Biochemist: Which surface of the sulfur relay protein DsrC, from Chromatiaceae, does this 94-residue minibinder cover?

The target sequence is: MINRNDEASMKRTALNNREDEYSGFLDTNGFLIDPVLWHAHLANRMAWRLGVGDLAVAHWRVIERLRTGWLAEGNLPLQRHICRELALGSGCVDKLFGGLVEAWKVAGLPDPGEEARVYMENMEPDDTITG

The starting binder is: MDEETRERRRRIFEILLKAMERFIEENGLSEEDFLSGLQDDDEGFSPEEVEAIKRAHADYFWRFFKRFGVDLTLEEAIWLREEMKEYLRRFLRR

Folding the sequences together gives this model.
Amino acid sequence: MINRNDEASMKRTALNNREDEYSGFLDTNGFLIDPVLWHAHLANRMAWRLGVGDLAVAHWRVIERLRTGWLAEGNLPLQRHICRELALGSGCVDKLFGGLVEAWKVAGLPDPGEEARVYMENMEPDDTITG
Amino acid sequence: MDEETRERRRRIFEILLKAMERFIEENGLSEEDFLSGLQDDDEGFSPEEVEAIKRAHADYFWRFFKRFGVDLTLEEAIWLREEMKEYLRRFLRR
Repeated sequence: MINRNDEASMKRTALNNREDEYSGFLDTNGFLIDPVLWHAHLANRMAWRLGVGDLAVAHWRVIERLRTGWLAEGNLPLQRHICRELALGSGCVDKLFGGLVEAWKVAGLPDPGEEARVYMENMEPDDTITG
Repeated sequence: MDEETRERRRRIFEILLKAMERFIEENGLSEEDFLSGLQDDDEGFSPEEVEAIKRAHADYFWRFFKRFGVDLTLEEAIWLREEMKEYLRRFLRR
């Protein structure tokens, strides 16, 4: 397994071939197959491909919150809880990512299943609005 | 660094290497694929972004190590990620 004379070349190649890693790590619905494969530059590439654009500090805070919540609890989050906890204002996930599904993909979390995908696609910014 | 910290870090690293072998076998992935998430550098990110990114990575290792009875601190998870980047650098030759 060890090949010391190519170490620097392989490192540079691995860093520069992020697109190849990206294409091979997604399932048919565009979700990362395992969160261990996620890294910041992959998130940037996914954000561009999904039309999210450049990721700012607020995006990374949402990503951190999504990854921490899922890995710790396994729960599907409500957008209003995320936005309230991070003090980012109502509808922050929609504004930052275009929706929770997009945020989920950029955060490198695995396909939550068809039912969960539909739930996230139809999530309103303020799920508790009455009147 | 004191001897207790050095020994704890060595144990943590050994556990990760064993877990990596199992992950690779179970998922049909390569060692490079497992370590691909450790290829981040900090280039192009502000200090605040780097901190959020490191925390987003560290929670995975924390949950991972609990399965082996190890309560990894956040600082230890961050350290481990940096050590695995160096490991990847030395061993991805094939």

Structural biologist: It covers a helical face running from target V57 through W60 and E64 to L71, along with target F25 and the neighboring stretch from D34 to H41. All structures and outcomes here are predicted by a model, and none is measured experimentally.

Biochemist: I'll mark target residues as such; the rest are the binder's. The first variant pairs R63->L with R90->E. R63 rests against target L71 and A72, while R90 has no steady contact. Keep, cut, or indifferent?

Structural biologist: Cut; predicted binding worsens, and the start remains the incumbent, our best so far. The variant has no reliable pose, so neither replacement can be singled out.

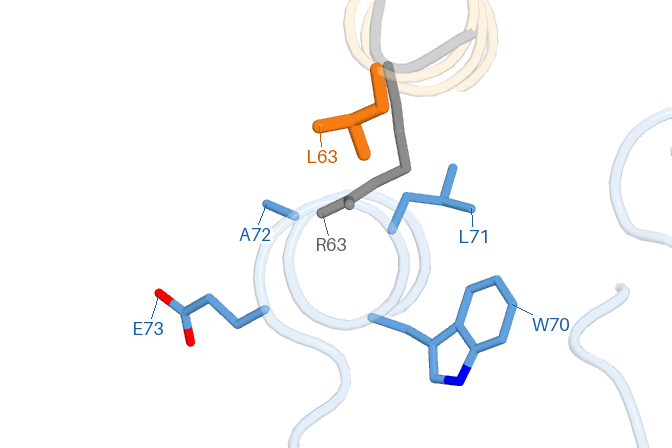
R63->L near target W70, L71 and A72, with the old side chain gray, the new one orange and target residues blue. These views use one predicted model apiece and draw its polar contacts as dashes; the text goes by what most predictions agree on, which may be fewer bonds.

Biochemist: H57 lies against target W38 and H39, and R89 has no regular partner. Does binding rise after H57->Y and R89->K?

Structural biologist: No, it is predicted to stay about flat, so the incumbent stands. Placement is too uncertain to say whether tyrosine takes over the histidine's contacts.

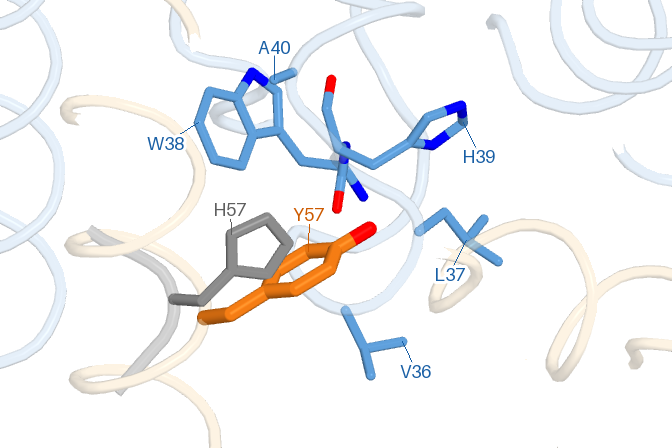
H57->Y beside target W38 and H39.

Biochemist: Does binding survive Y87->I and R93->S intact? Neither original residue consistently touches the target.

Structural biologist: No, it weakens in the model, and both are dropped. There is no dependable pose, and the contacts don't explain the loss.

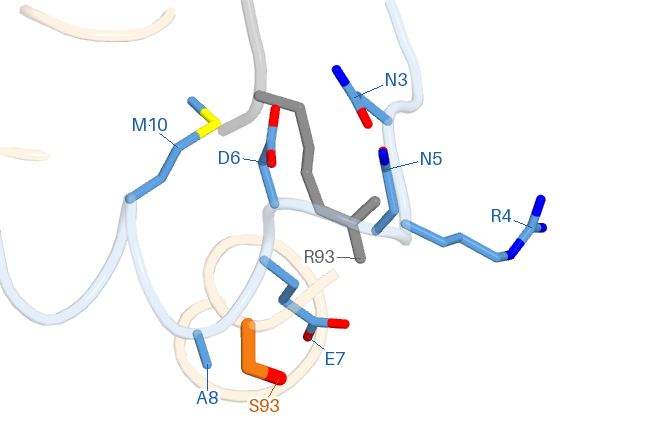
R93->S with target residues N3 through A8 and M10.

Biochemist: Give me a call on N27->H with S30->T, in the first helix and the following loop. Neither position has a stable contact beforehand.

Structural biologist: Keep; predicted binding improves, making this the incumbent. H27 settles against target I33, and R63 gains a hydrogen bond to the backbone of target W70. T30 stays unengaged. The histidine ring may help by covering a nonpolar side chain, though the two replacements aren't tested separately.

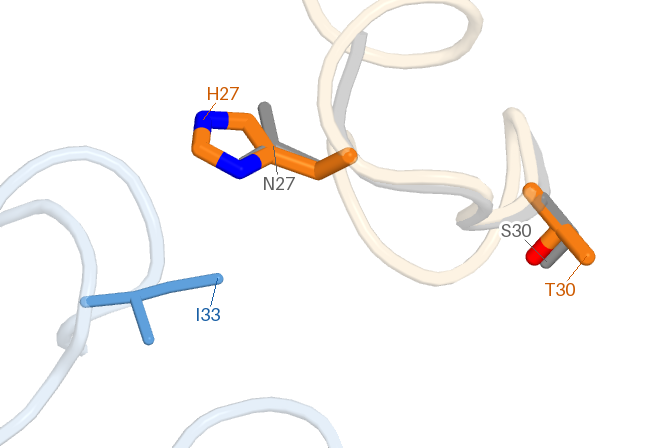
N27->H and S30->T with target I33.

Biochemist: L29 now touches target F25, while R63 meets target W70 and L71 and makes that backbone bond. Does binding rise with L29->F and R63->V?

Structural biologist: No, computed binding falls sharply, so the incumbent holds. No clear pose emerges. Valine cannot supply arginine's side-chain hydrogen bond, and phenylalanine may crowd the loop; either could matter.

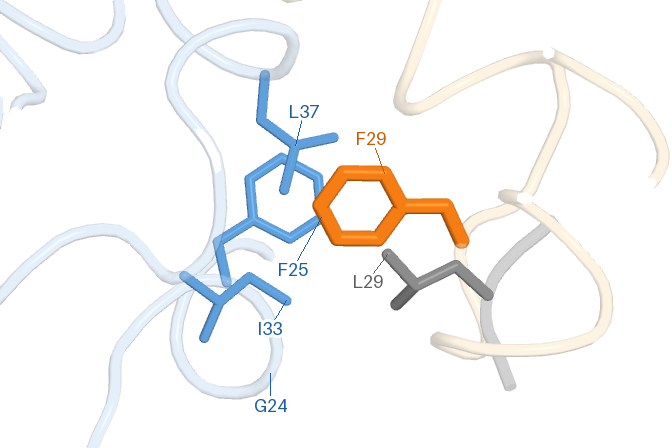
L29->F among target G24, F25, I33 and L37.

Biochemist: D59 hydrogen-bonds to target T68 and touches target L71, whereas I15 has no lasting contact. Does binding survive I15->E with D59->L?

Structural biologist: Yes, and it is predicted to improve, so both enter the incumbent. L59 leans on target T68 without the hydrogen bond, and E15 finds no partner. Elsewhere D40, A56 and W62 gain contacts with target H41, E64 and A72 respectively, while H57 loses target H39 and R63 loses target W70. That rearrangement may help, but I can't assign it to one replacement.

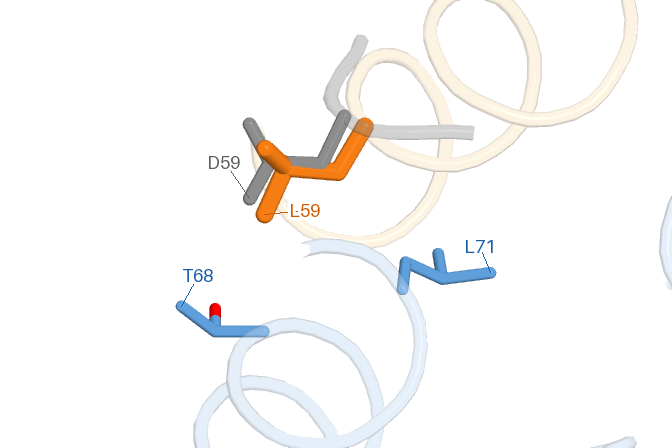
D59->L beside target T68 and L71.

Biochemist: L59->D reverses the replacement beside target T68, and F65->A trims a residue with no steady target contact. Keep, cut, or indifferent?

Structural biologist: Keep; modelled binding improves, and this becomes the incumbent. The binder shifts, with D59 against target L71 and A65 unengaged. I53 gains target W38, H57 regains target H39, and Y60 hydrogen-bonds to the backbone of target R67. H27 loses contact with target D34, and D40 with target H39. With aspartate restored, the net gain over these two steps lies with I15->E and F65->A, perhaps through how the binder's helices settle.

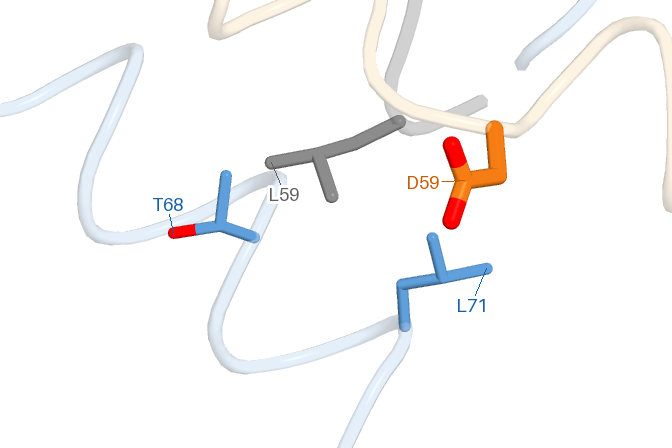
L59->D beside target T68 and L71.

Biochemist: F23 sits against target D34 and L37, and R63 against target L71. Does binding rise after F23->Q and R63->A?

Structural biologist: No, the prediction drops steeply, and neither is kept. Q23 hydrogen-bonds to target D34 and A63 still reaches target L71, but among other shifts I53 loses target W38 and H57 loses target H39. New polar contacts apparently fail to repay the loss of two large side chains.

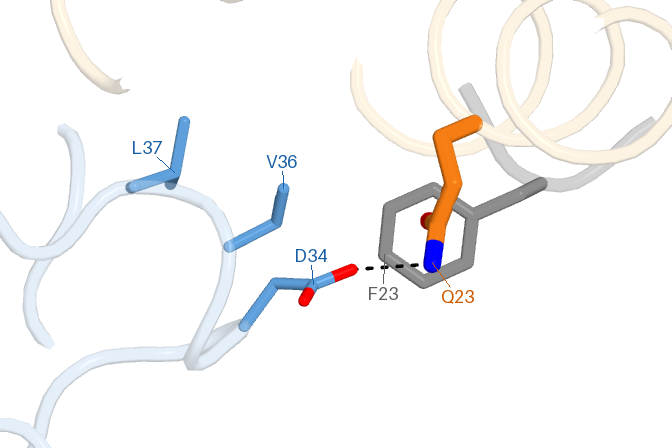
F23->Q near target D34, V36 and L37.

Biochemist: Does binding come through L29->I and R63->K intact? L29 touches target F25 and L37, and R63 touches target L71.

Structural biologist: No, it is expected to weaken, so the incumbent stays. K63 retains target L71, while I29 holds target L37 but loses F25. Shape may matter here: isoleucine branches closer to the backbone, and lysine keeps the charge without arginine's broad, flat tip.

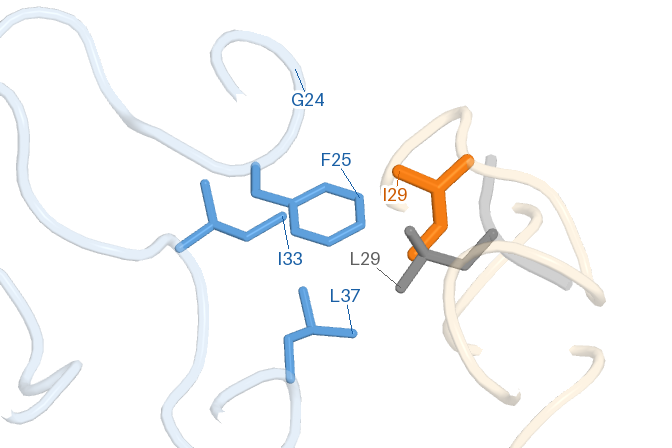
L29->I near target F25 and L37.

Biochemist: What's your call on H57->F with Y60->F? H57 meets target W38 and H39. Y60 lies among target P35, R67, W70 and L71, hydrogen-bonded to that arginine's backbone.

Structural biologist: Cut; predicted binding is far worse, with no trustworthy pose. Both positions stay aromatic but lose their polar side-chain atoms, suggesting that the tyrosine hydroxyl, the histidine nitrogens or both are useful.

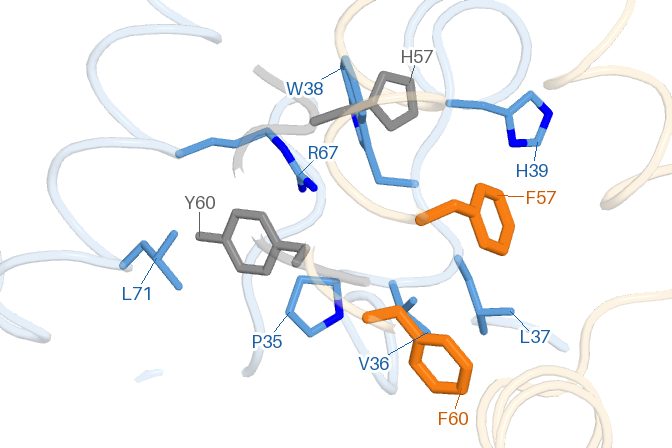
Y60->F and H57->F with target P35, W38, H39, R67 and L71.

Biochemist: I53 nestles against target W38, A40 and W60. Does binding rise when I53->A accompanies H57->F, beside target W38 and H39?

Structural biologist: No, it falls a long way in the model, and the pair is discarded. The binder can't be placed reliably. Alanine probably leaves a gap by the tryptophans, although H57->F is common to this loss and the previous one.

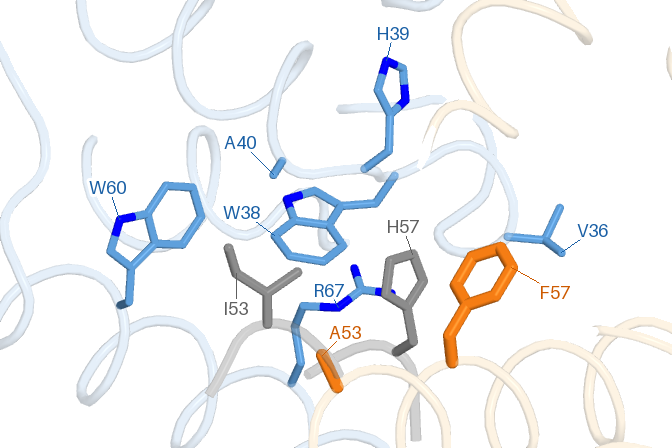
I53->A and H57->F with target W38, H39, A40 and W60.

Biochemist: Does binding survive I53->Y, at those same tryptophans, together with Y60->W, where tyrosine bonds to the backbone of target R67?

Structural biologist: No, computed binding weakens greatly, leaving the incumbent in place. Without a settled pose I can only infer that the larger rings fit poorly, or that the hydroxyl at position 60 is missed again.

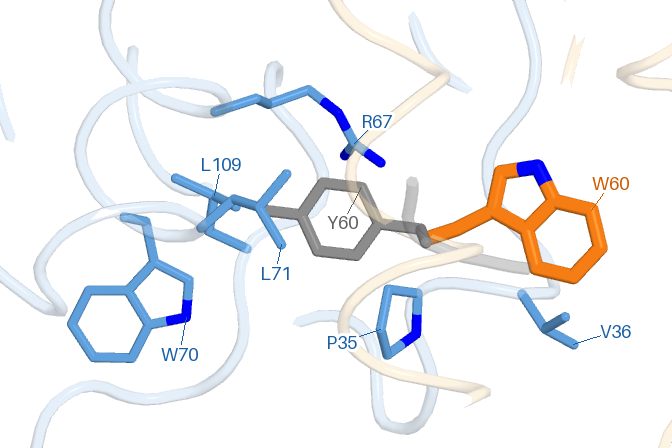
Y60->W among target P35, R67, W70 and L71.

Biochemist: The binder's own R67 forms a salt bridge with target D34, and Q39 has no consistent partner. Keep or cut Q39->R with R67->Y, or is it a draw?

Structural biologist: Cut; predicted binding worsens severely, and the pose is unresolved. Neutral tyrosine cannot reproduce the charge pairing, a plausible cost, though Q39->R may contribute.

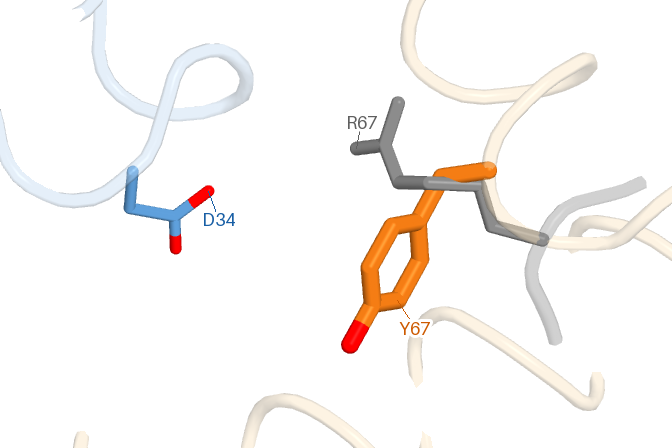
Binder R67->Y beside target D34.

Biochemist: D33 touches target F25. A56 sits against target W38 and E64, with a backbone hydrogen bond to target R67. Does binding rise after D33->Y and A56->L?

Structural biologist: No, it is predicted to fall heavily, so neither carries forward. No convincing arrangement appears. Alanine may allow a close approach that leucine blocks, but the tyrosine could also be responsible.

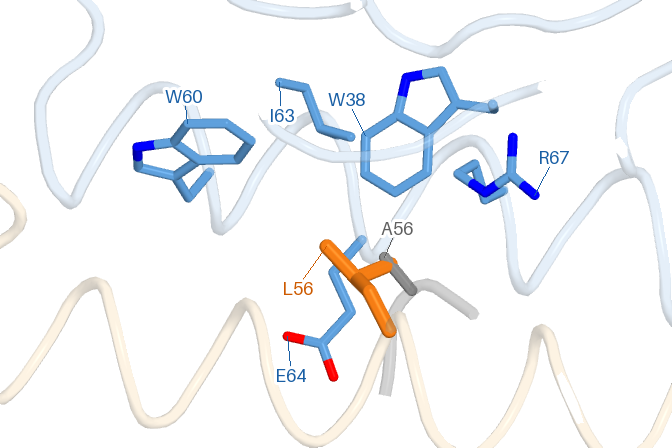
A56->L among target W38, W60, E64 and R67.

Biochemist: Does binding withstand A56->E, at that same site, plus R67->M, at the binder's salt bridge to target D34?

Structural biologist: No, modelled binding is much weaker, and the incumbent remains. The new contacts are uncertain, but glutamate would bring bulk and negative charge near target E64, while methionine cannot form the bridge.

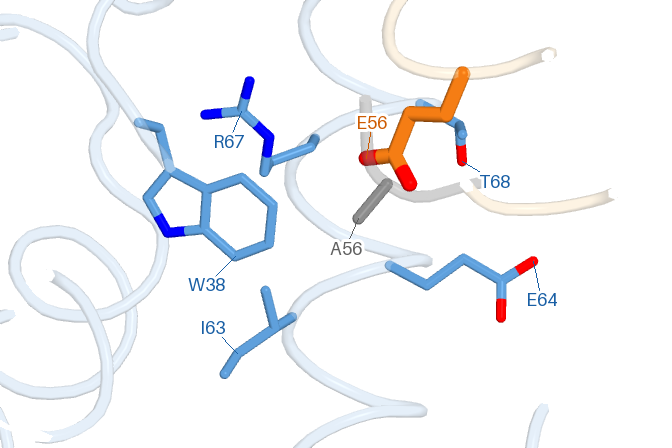
A56->E near target W38, E64 and R67.

Biochemist: Give me a call on H27->Y and R63->V, whose present side chains touch target I33 and L71 respectively.

Structural biologist: Cut; expected binding is far poorer, with no secure placement. Every variant replacing R63 has lost ground, which suggests arginine's reach and hydrogen bonding suit this spot, although each carries a second replacement.

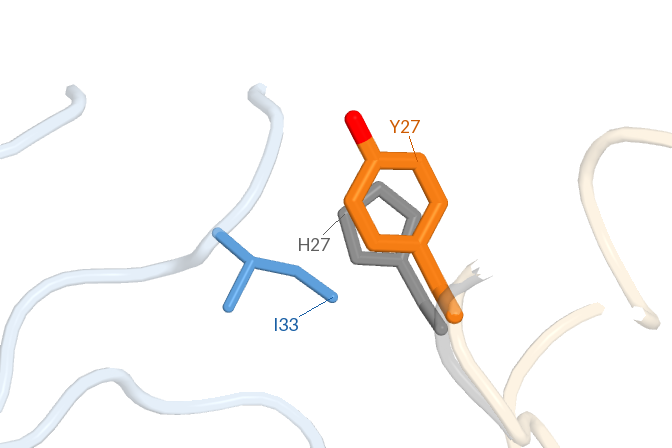
H27->Y beside target I33.

Biochemist: Does binding rise if D33->Y, next to target F25, is paired with Q39->H, at a position without steady contact?

Structural biologist: No, predicted binding drops sharply, and both are rejected. The pose is again unclear. Two large losses now share D33->Y, hinting that a bulky ring fits badly there, though neither isolates it.

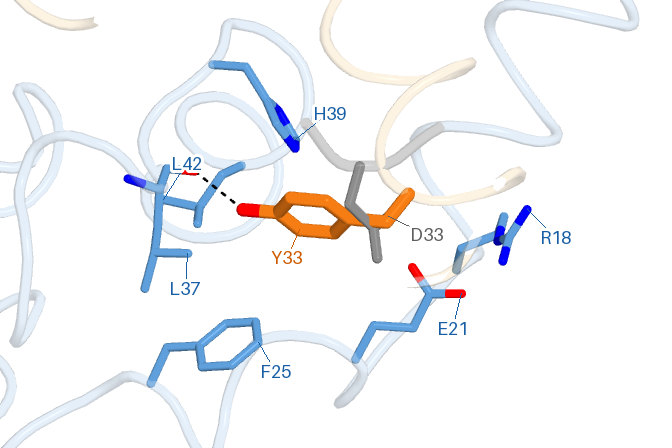
D33->Y near target F25, L37 and H39.

Biochemist: S36 only grazes target H39, and F91 has no regular target partner. Does binding survive S36->D and F91->K intact?

Structural biologist: Yes, and the prediction improves, giving a new incumbent. D36 now rests against target H39, while K91 makes no steady contact. A carboxylate may suit the polar histidine ring, and lysine may suit the binder's surface, but their contributions can't be separated.

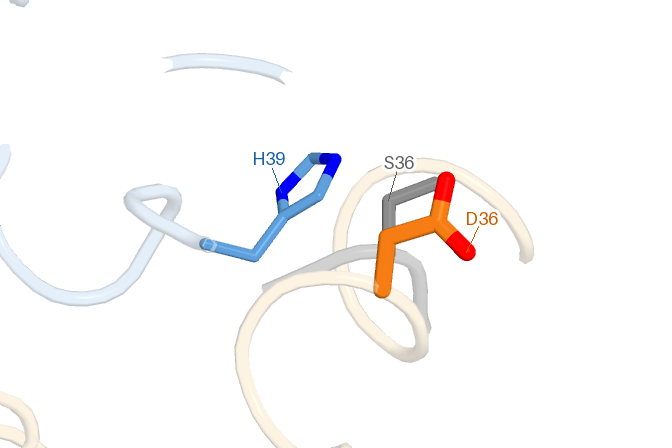
S36->D beside target H39.

Biochemist: R55 forms a salt bridge with target E64, and F64 touches target V36. Keep, cut, or indifferent on R55->H with F64->I?

Structural biologist: Cut; computed binding worsens greatly, and no firm pose is found. Histidine is shorter and mostly neutral, so the bridge is probably lost, while isoleucine may cover the valine less well.

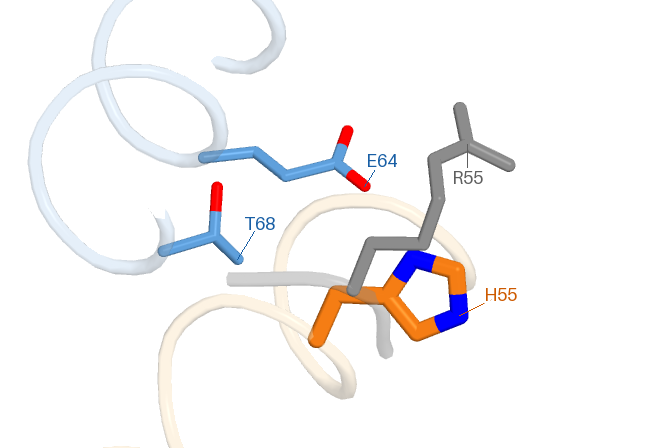
R55->H near target E64 and T68.

Biochemist: Which design comes out best overall?

Structural biologist: The incumbent carrying I15->E, N27->H, S30->T, S36->D, F65->A and F91->K. Its predicted binding is far better than the start's, and its interface is modelled with confidence.

Its sequence is: MDEETRERRRRIFEELLKAMERFIEEHGLTEEDFLDGLQDDDEGFSPEEVEAIKRAHADYFWRFAKRFGVDLTLEEAIWLREEMKEYLRRKLRR

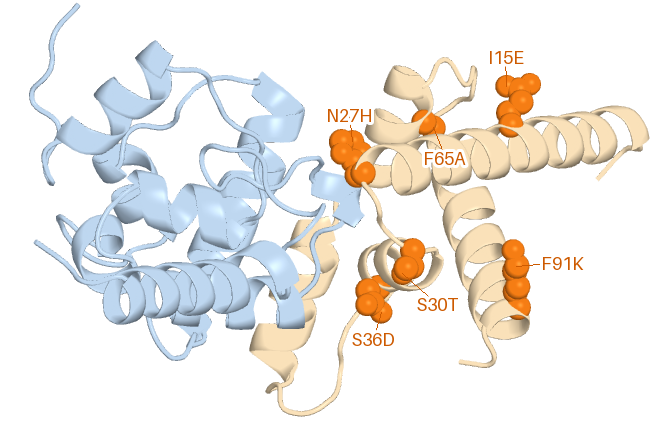
The final complex, with the target pale blue, the binder pale orange and side chains that differ from the start as orange spheres.

Biochemist: So what does this target want from a binder?

Structural biologist: The predictions favor a closely fitted center: nonpolar I53 against target W38 and W60, small A56 beside target W38 and E64, and the polar ring of H57 at target H39. Y60 supplies both an aromatic surface and a hydrogen bond to the target backbone.

Around that center, they favor arginines at binder positions 55 and 67 to pair with target E64 and D34, and another at 63, which finally both touches target L71 and hydrogen-bonds to its backbone. F23, L29 and F64 give nonpolar cover to the patch formed by target F25, I33, V36 and L37. H27 at target I33 and D36 at target H39 each arrive with a predicted gain.

The predictions argue against bulk at 33 or 56, shrinking or enlarging 53, reshaping 29, stripping the polar groups from 57 and 60, and giving up the interface arginines or the rings at 23 and 64. Because the replacements come in pairs, each of those single-position preferences remains an inference.